Side-chain swaps in a minibinder against an archaeal SpoVT-AbrB domain-containing protein

Target sequence: MKGLKCVKCGKTAKPARLRLEGAVVAGWRCACGEEYLDTEAVEQLLAIRKLASEDLNAKITRQGNSFAVRLPMTVFKAFGLRDKEKLMISIDASNPKAFTLTLPR

Starting binder sequence: QDFLELFRRARAVDIRAKSKKRLQLIVQLPDGAYYRFYYYPDGKFFIRRSPGSDFPENLERFLEVIREIRRRLQ

All structures here are computed, and every effect on binding is a prediction drawn from the modelled interface, not a measurement.

(1) R49L with P56L reduces predicted binding relative to the starting design, which is the first reference. Binder Arg49, on strand 4, pairs its backbone with target Glu35, packs and forms a salt bridge with that residue, and hydrogen-bonds to the backbone of target Arg19. Binder Pro56, in a loop, has no steady contact. The mutant cannot be placed confidently on the target, plausibly because leucine lacks arginine's charge and side-chain hydrogen bonds.

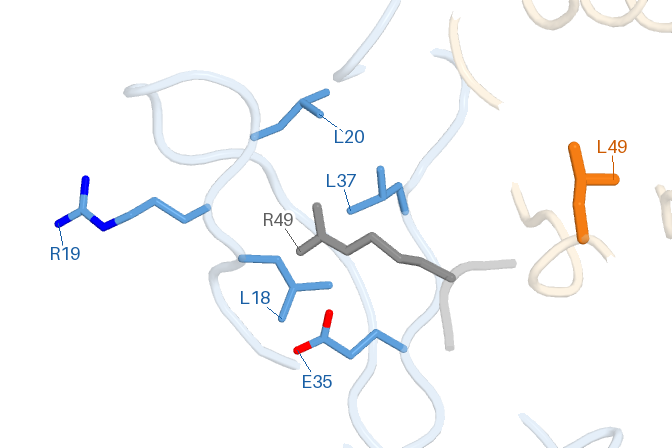
R49L is overlaid on the reference pose near target Arg19 and Glu35, with the old side chain gray, the new one orange and target residues blue. Throughout, dashed lines are the polar contacts of just the one model drawn; a bond that most other predictions lack is treated as absent in the text.

(2) With F55W and E60I, predicted binding is reduced. In the reference, binder loop residue Phe55 rests on target Leu20 and Leu37, while binder Glu60, in helix 2, only grazes target Leu46. No reliable binding mode emerges. Tryptophan may fit the leucine patch poorly, although isoleucine could also disturb the helix.

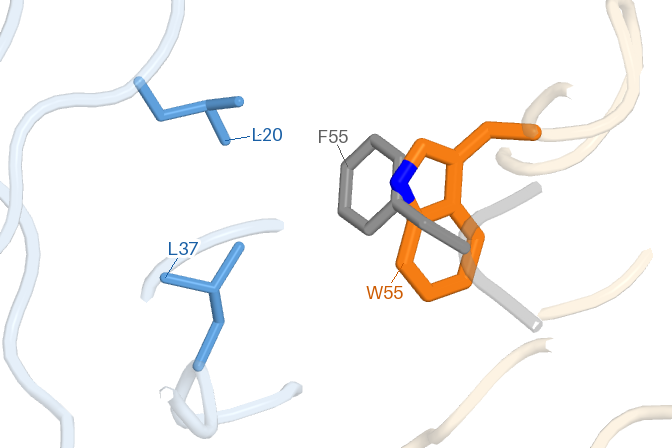
F55W is overlaid on the reference pose beside target Leu20 and Leu37.

(3) The pair F45T and E60Q lowers predicted binding. Binder Phe45, in the loop before strand 4, hydrogen-bonds to target Thr39 through its backbone, which threonine could in principle also do. Binder Glu60 is marginal to the interface. The mutant's placement is uncertain, and the old contacts do not explain why.

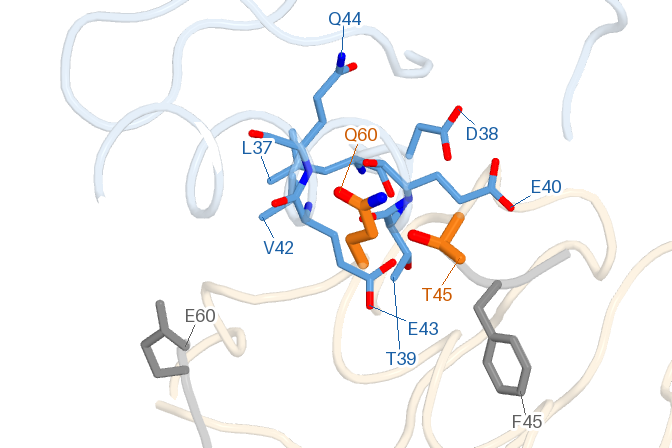
F45T and E60Q are overlaid on the reference pose, with target residues including Thr39, Val42 and Glu43.

(4) Combining K44M, F45V, F46H and R48Q gives reduced predicted binding. In the reference, binder Lys44 and Arg48 form salt bridges with target Asp38 and Glu34, respectively. Binder Phe46 lies against target Leu4 and Tyr36, and Arg48 also leans on Tyr36. The model finds no convincing complex. Removing positive charge opposite acidic residues is a likely cost, but no single swap can be blamed.

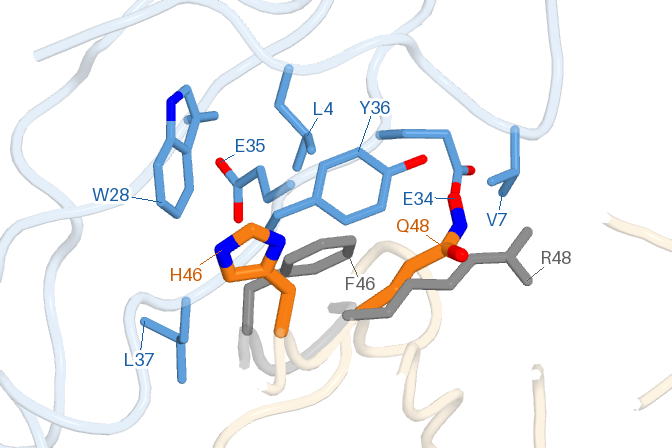
F46H and R48Q are shown with target residues including Leu4, Glu34 and Tyr36.

(5) Predicted binding falls with R49L and L63A. The binder again gives up the arginine that engages target Glu35 and Arg19, and alanine shortens a helix 2 side chain that lay against target Glu43. Either loss could contribute, and the docking is too uncertain to show new contacts.

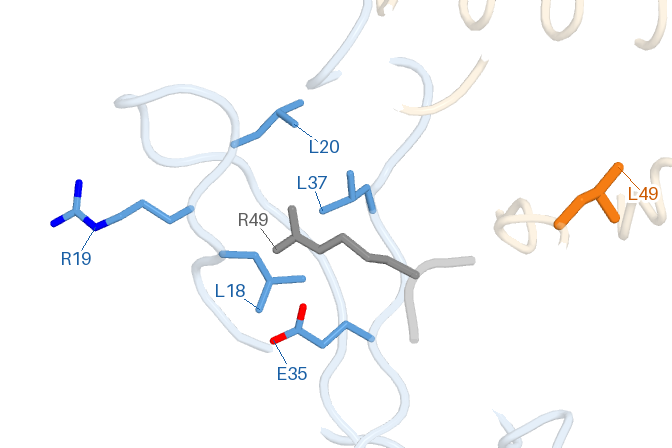
R49L is superposed on the reference pose near target Arg19, Glu35 and Leu37.

(6) R22I together with R49L reduces predicted binding. Binder Arg22, in a loop, packs against target Val7, a nonpolar neighbour that might seem to suit isoleucine. The mutant nonetheless has no dependable pose. R49L has now accompanied a decline with three different partners, which suggests that the arginine's polar interactions matter.

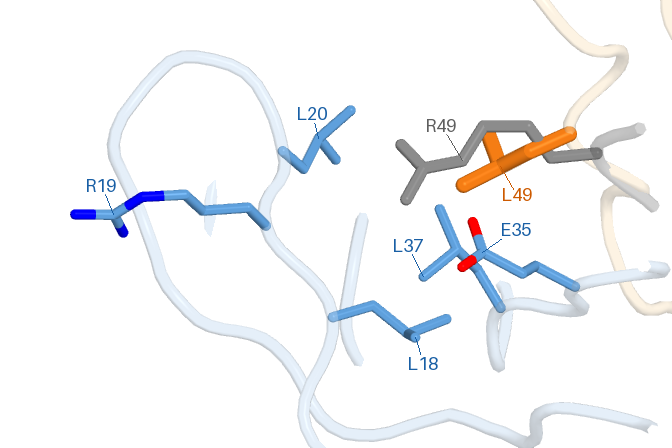
R49L is shown among target Leu18, Arg19, Leu20, Glu35 and Leu37.

(7) For F46L, I47K, R49N and F55L, predicted binding is reduced. Binder Ile47, on strand 4, pairs its backbone with target Leu37 and packs against target Thr39 and Val42, a poor setting for a charged lysine. The leucines replace rings that covered nonpolar target surface, and asparagine cannot form the salt bridge to target Glu35. With no trustworthy complex, these possible costs cannot be separated.

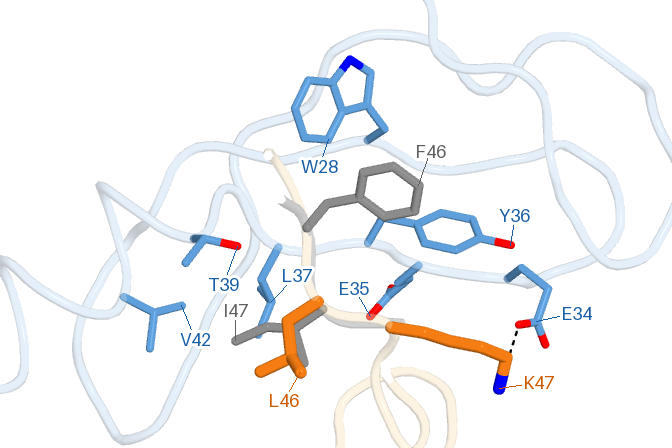
F46L and I47K are shown with target residues including Tyr36, Leu37, Thr39 and Val42.

(8) L25V, F46P, D54N and I69V together improve predicted binding greatly, and this mutant becomes the reference. Binder Pro46 keeps the phenylalanine's contacts with target Leu4 and Tyr36 and adds target Trp28. Proline stacks well against aromatic rings and may also stiffen the loop leading into strand 4. Elsewhere, binder Lys21 now touches target Lys5, and binder Tyr40 hydrogen-bonds to the Lys5 backbone. Binder positions 25, 54 and 69 have no steady target contact before or after, so proline is the most visible explanation, though its effect is not isolated.

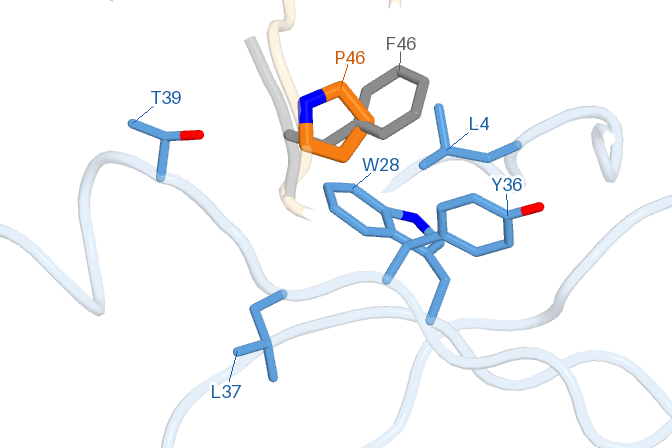
F46P is shown with target residues including Leu4, Trp28 and Tyr36.

(9) R48F plus S50R sharply reduces predicted binding. In the reference, binder Arg48 lies across target Val7 and Tyr36 and forms a salt bridge with target Glu34, to which binder Ser50 also hydrogen-bonds. Phenylalanine could supply packing but not charge. The mutant has no well-defined position on the target, suggesting that an arginine two residues along cannot restore the arrangement around Glu34.

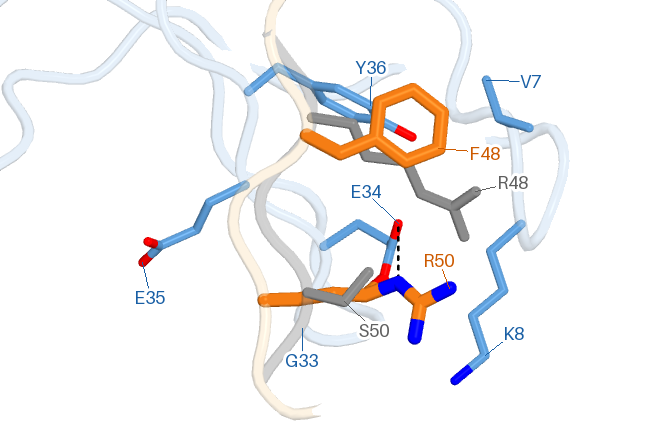
R48F and S50R are shown with target residues including Val7, Glu34 and Tyr36.

(10) A large drop in predicted binding follows L59F and R67E, both in helix 2. Binder Phe59 retains the leucine's contact with target Leu20 and also reaches target Val42. Binder Glu67, however, loses the arginine's salt bridge to target Glu43 and makes no steady contact. The hydrogen bond from binder Ser50 to target Glu34 also disappears. Charge reversal opposite an acidic residue is a plausible cause, although the larger ring may also shift the fit.

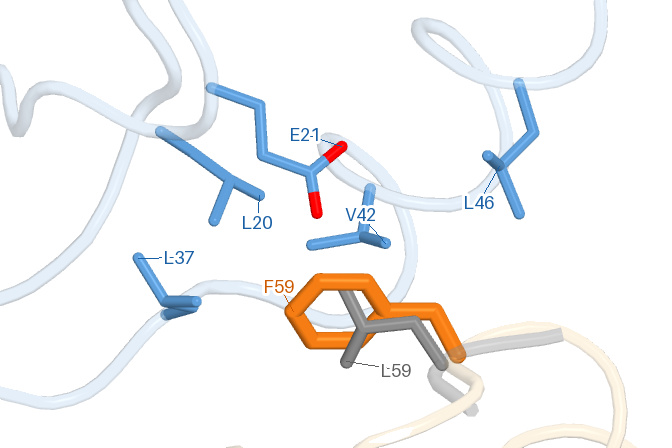
L59F is shown with target residues including Leu20, Val42 and Leu46.

(11) With Y40F and R49M, predicted binding is strongly reduced. Binder Tyr40, on strand 3, packs against target Leu4 and Lys5 and hydrogen-bonds to the Lys5 backbone; phenylalanine keeps the ring but lacks the hydroxyl. Methionine offers much of the reach of binder Arg49 without its charge for target Glu35. The complex is not modelled with confidence, and the result suggests that shape alone is insufficient at one or both positions.

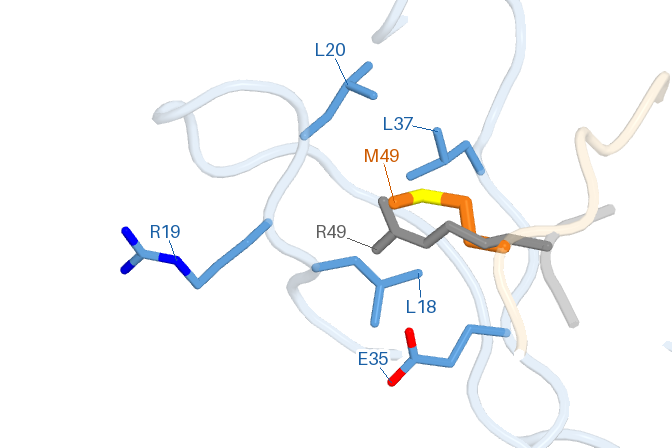
R49M is shown with target residues including Arg19, Glu35 and Leu37.

(12) The set K21T, F45L, S50D and F55Y reduces predicted binding. Binder Asp50 puts a negative charge near target Glu34, where serine made a hydrogen bond. Binder Tyr55 only skims target Leu20 and Leu37, perhaps because its hydroxyl suits that nonpolar patch poorly. Binder Thr21 and Leu45 keep only faint contact with target Lys5 and Thr39, respectively. New hydrogen bonds from binder Arg22 to the backbone of target Lys5 and Cys6 apparently do not compensate.

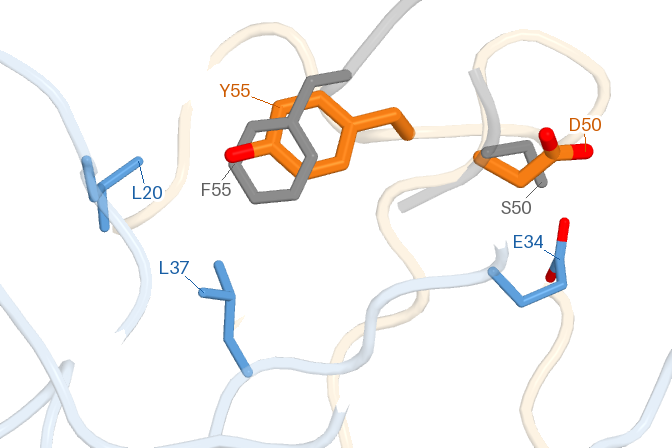
F55Y and S50D are shown with target Leu20, Glu34 and Leu37.

(13) Predicted binding is improved by S53E and I66S, which are carried into the new reference. Binder loop position 53 has no steady target contact with either side chain, and binder Ser66, in helix 2, gives up the isoleucine's light touch on target Thr39. Meanwhile, binder Phe45 packs against Thr39 and binder Lys44 against target Leu4. The loop may settle differently, but the swapped residues' own contacts do not account for the gain.

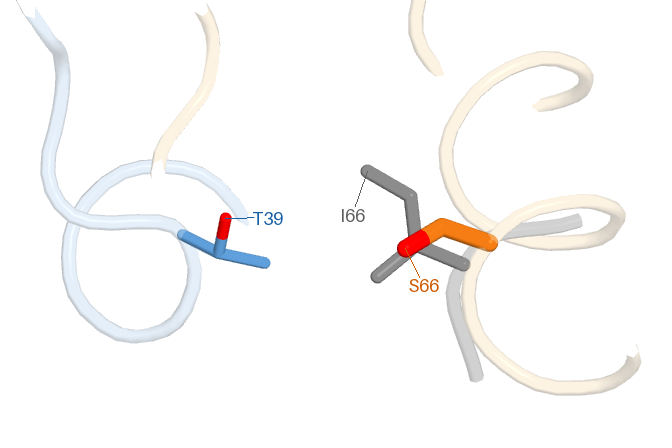
I66S is shown with target Thr39.

(14) Y40E with K44F lowers predicted binding substantially. Binder Glu40 keeps neither the tyrosine's packing on target Leu4 and Lys5 nor its hydrogen bond to the Lys5 backbone. Binder Lys44, which in this reference lies along target Leu4 and Trp28, becomes a phenylalanine that merely brushes target Thr39. Binder Arg49 also stops packing against target Glu35. Uncovering the nonpolar surface around Leu4 probably accounts for much of the decline.

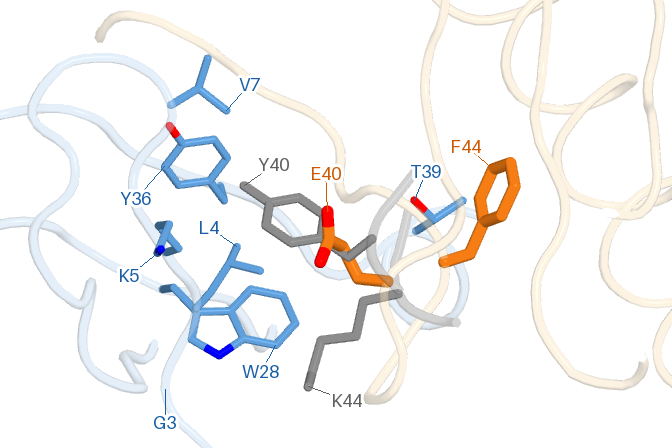
K44F and Y40E are shown with target residues including Leu4, Lys5, Trp28 and Thr39.

(15) For R22Q, P46A, L59A and L63Y, predicted binding is much reduced. Binder Gln22 and Tyr63 preserve their predecessors' contacts with target Val7 and Glu43, respectively, but both alanines cover less surface. Binder Ala46 keeps target Trp28 while losing Leu4 and Tyr36; binder Ala59 keeps target Leu46 while losing Leu20 and Val42. The salt bridge between binder Arg67 and target Glu43 is also lost. Thinner packing and the missing charge pair are both plausible causes.

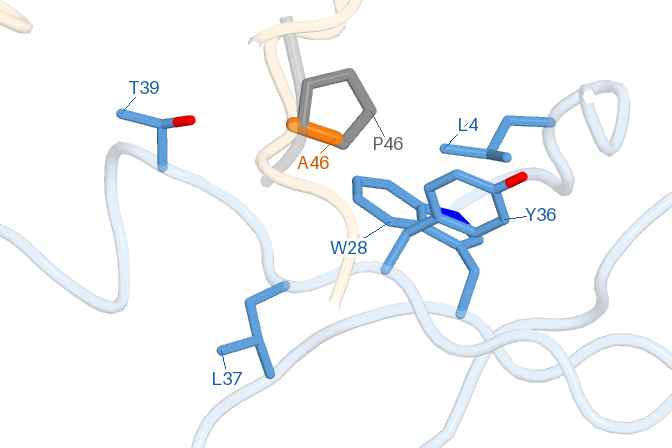
P46A is shown with target residues including Leu4, Trp28 and Tyr36.

(16) F3L and F45A improve predicted binding, and both are retained. Binder position 3, in helix 1, has no steady target contact before or after. Binder Ala45 no longer packs against target Thr39 but keeps the backbone hydrogen bond, so the ring appears dispensable. Binder Lys44 also loses its contact with target Leu4. These contacts do not explain the improvement, and neither swap is tested alone.

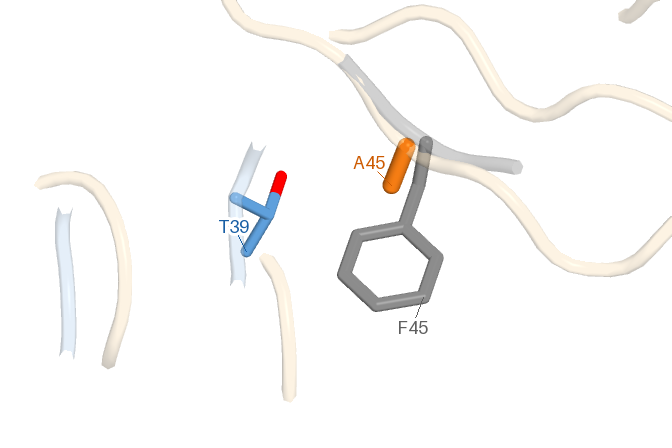
F45A is shown with target Thr39.

Mutant 16 is the best design overall, with a confidently modelled interface and far better predicted binding than the start. It carries F3L, L25V, F45A, F46P, S53E, D54N, I66S and I69V.

Final binder sequence: QDLLELFRRARAVDIRAKSKKRLQVIVQLPDGAYYRFYYYPDGKAPIRRSPGENFPENLERFLEVSREVRRRLQ

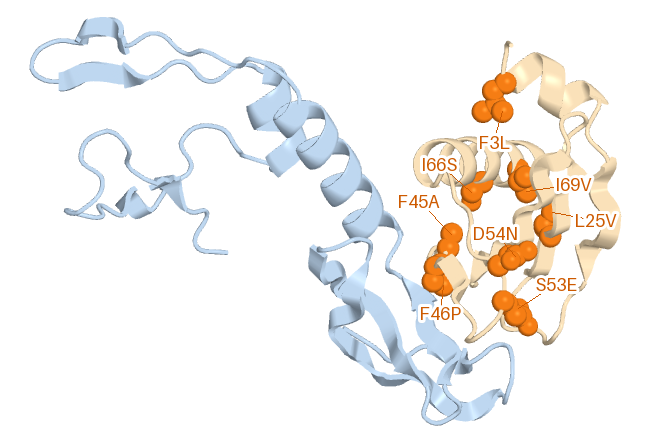
The final complex is shown with the target pale blue, the binder pale orange and side chains that differ from the start as orange spheres.

The predictions favor a binder that pairs a strand with the target's exposed strand edge, through the backbones of binder Ile47 and Arg49 opposite target Leu37 and Glu35. The target's acidic side chains call for positive partners: binder Arg48 for Glu34, Arg49 for Glu35 and Arg67 for Glu43. A small hydrogen-bond donor, binder Ser50, also serves Glu34.

Nonpolar contacts flank this pairing. On one side, the predictions favor binder Pro46 against target Leu4, Trp28 and Tyr36, and binder Tyr40 against target Leu4 and Lys5, with binder Arg22, Tyr38 and Arg48 covering target Val7. On the other, they favor binder Phe55 over target Leu20 and Leu37, Leu59 against target Leu20, and Ile47 against target Val42. Binder position 45 contributes through its backbone, and alanine suffices.

Because swaps always come in groups, the cautions remain inferences. The predictions disfavor removing the arginines at binder positions 48 and 49, introducing acids at 40, 50 or 67, shrinking 46 and 59 to alanine, and replacing Phe55 with tryptophan, tyrosine or leucine.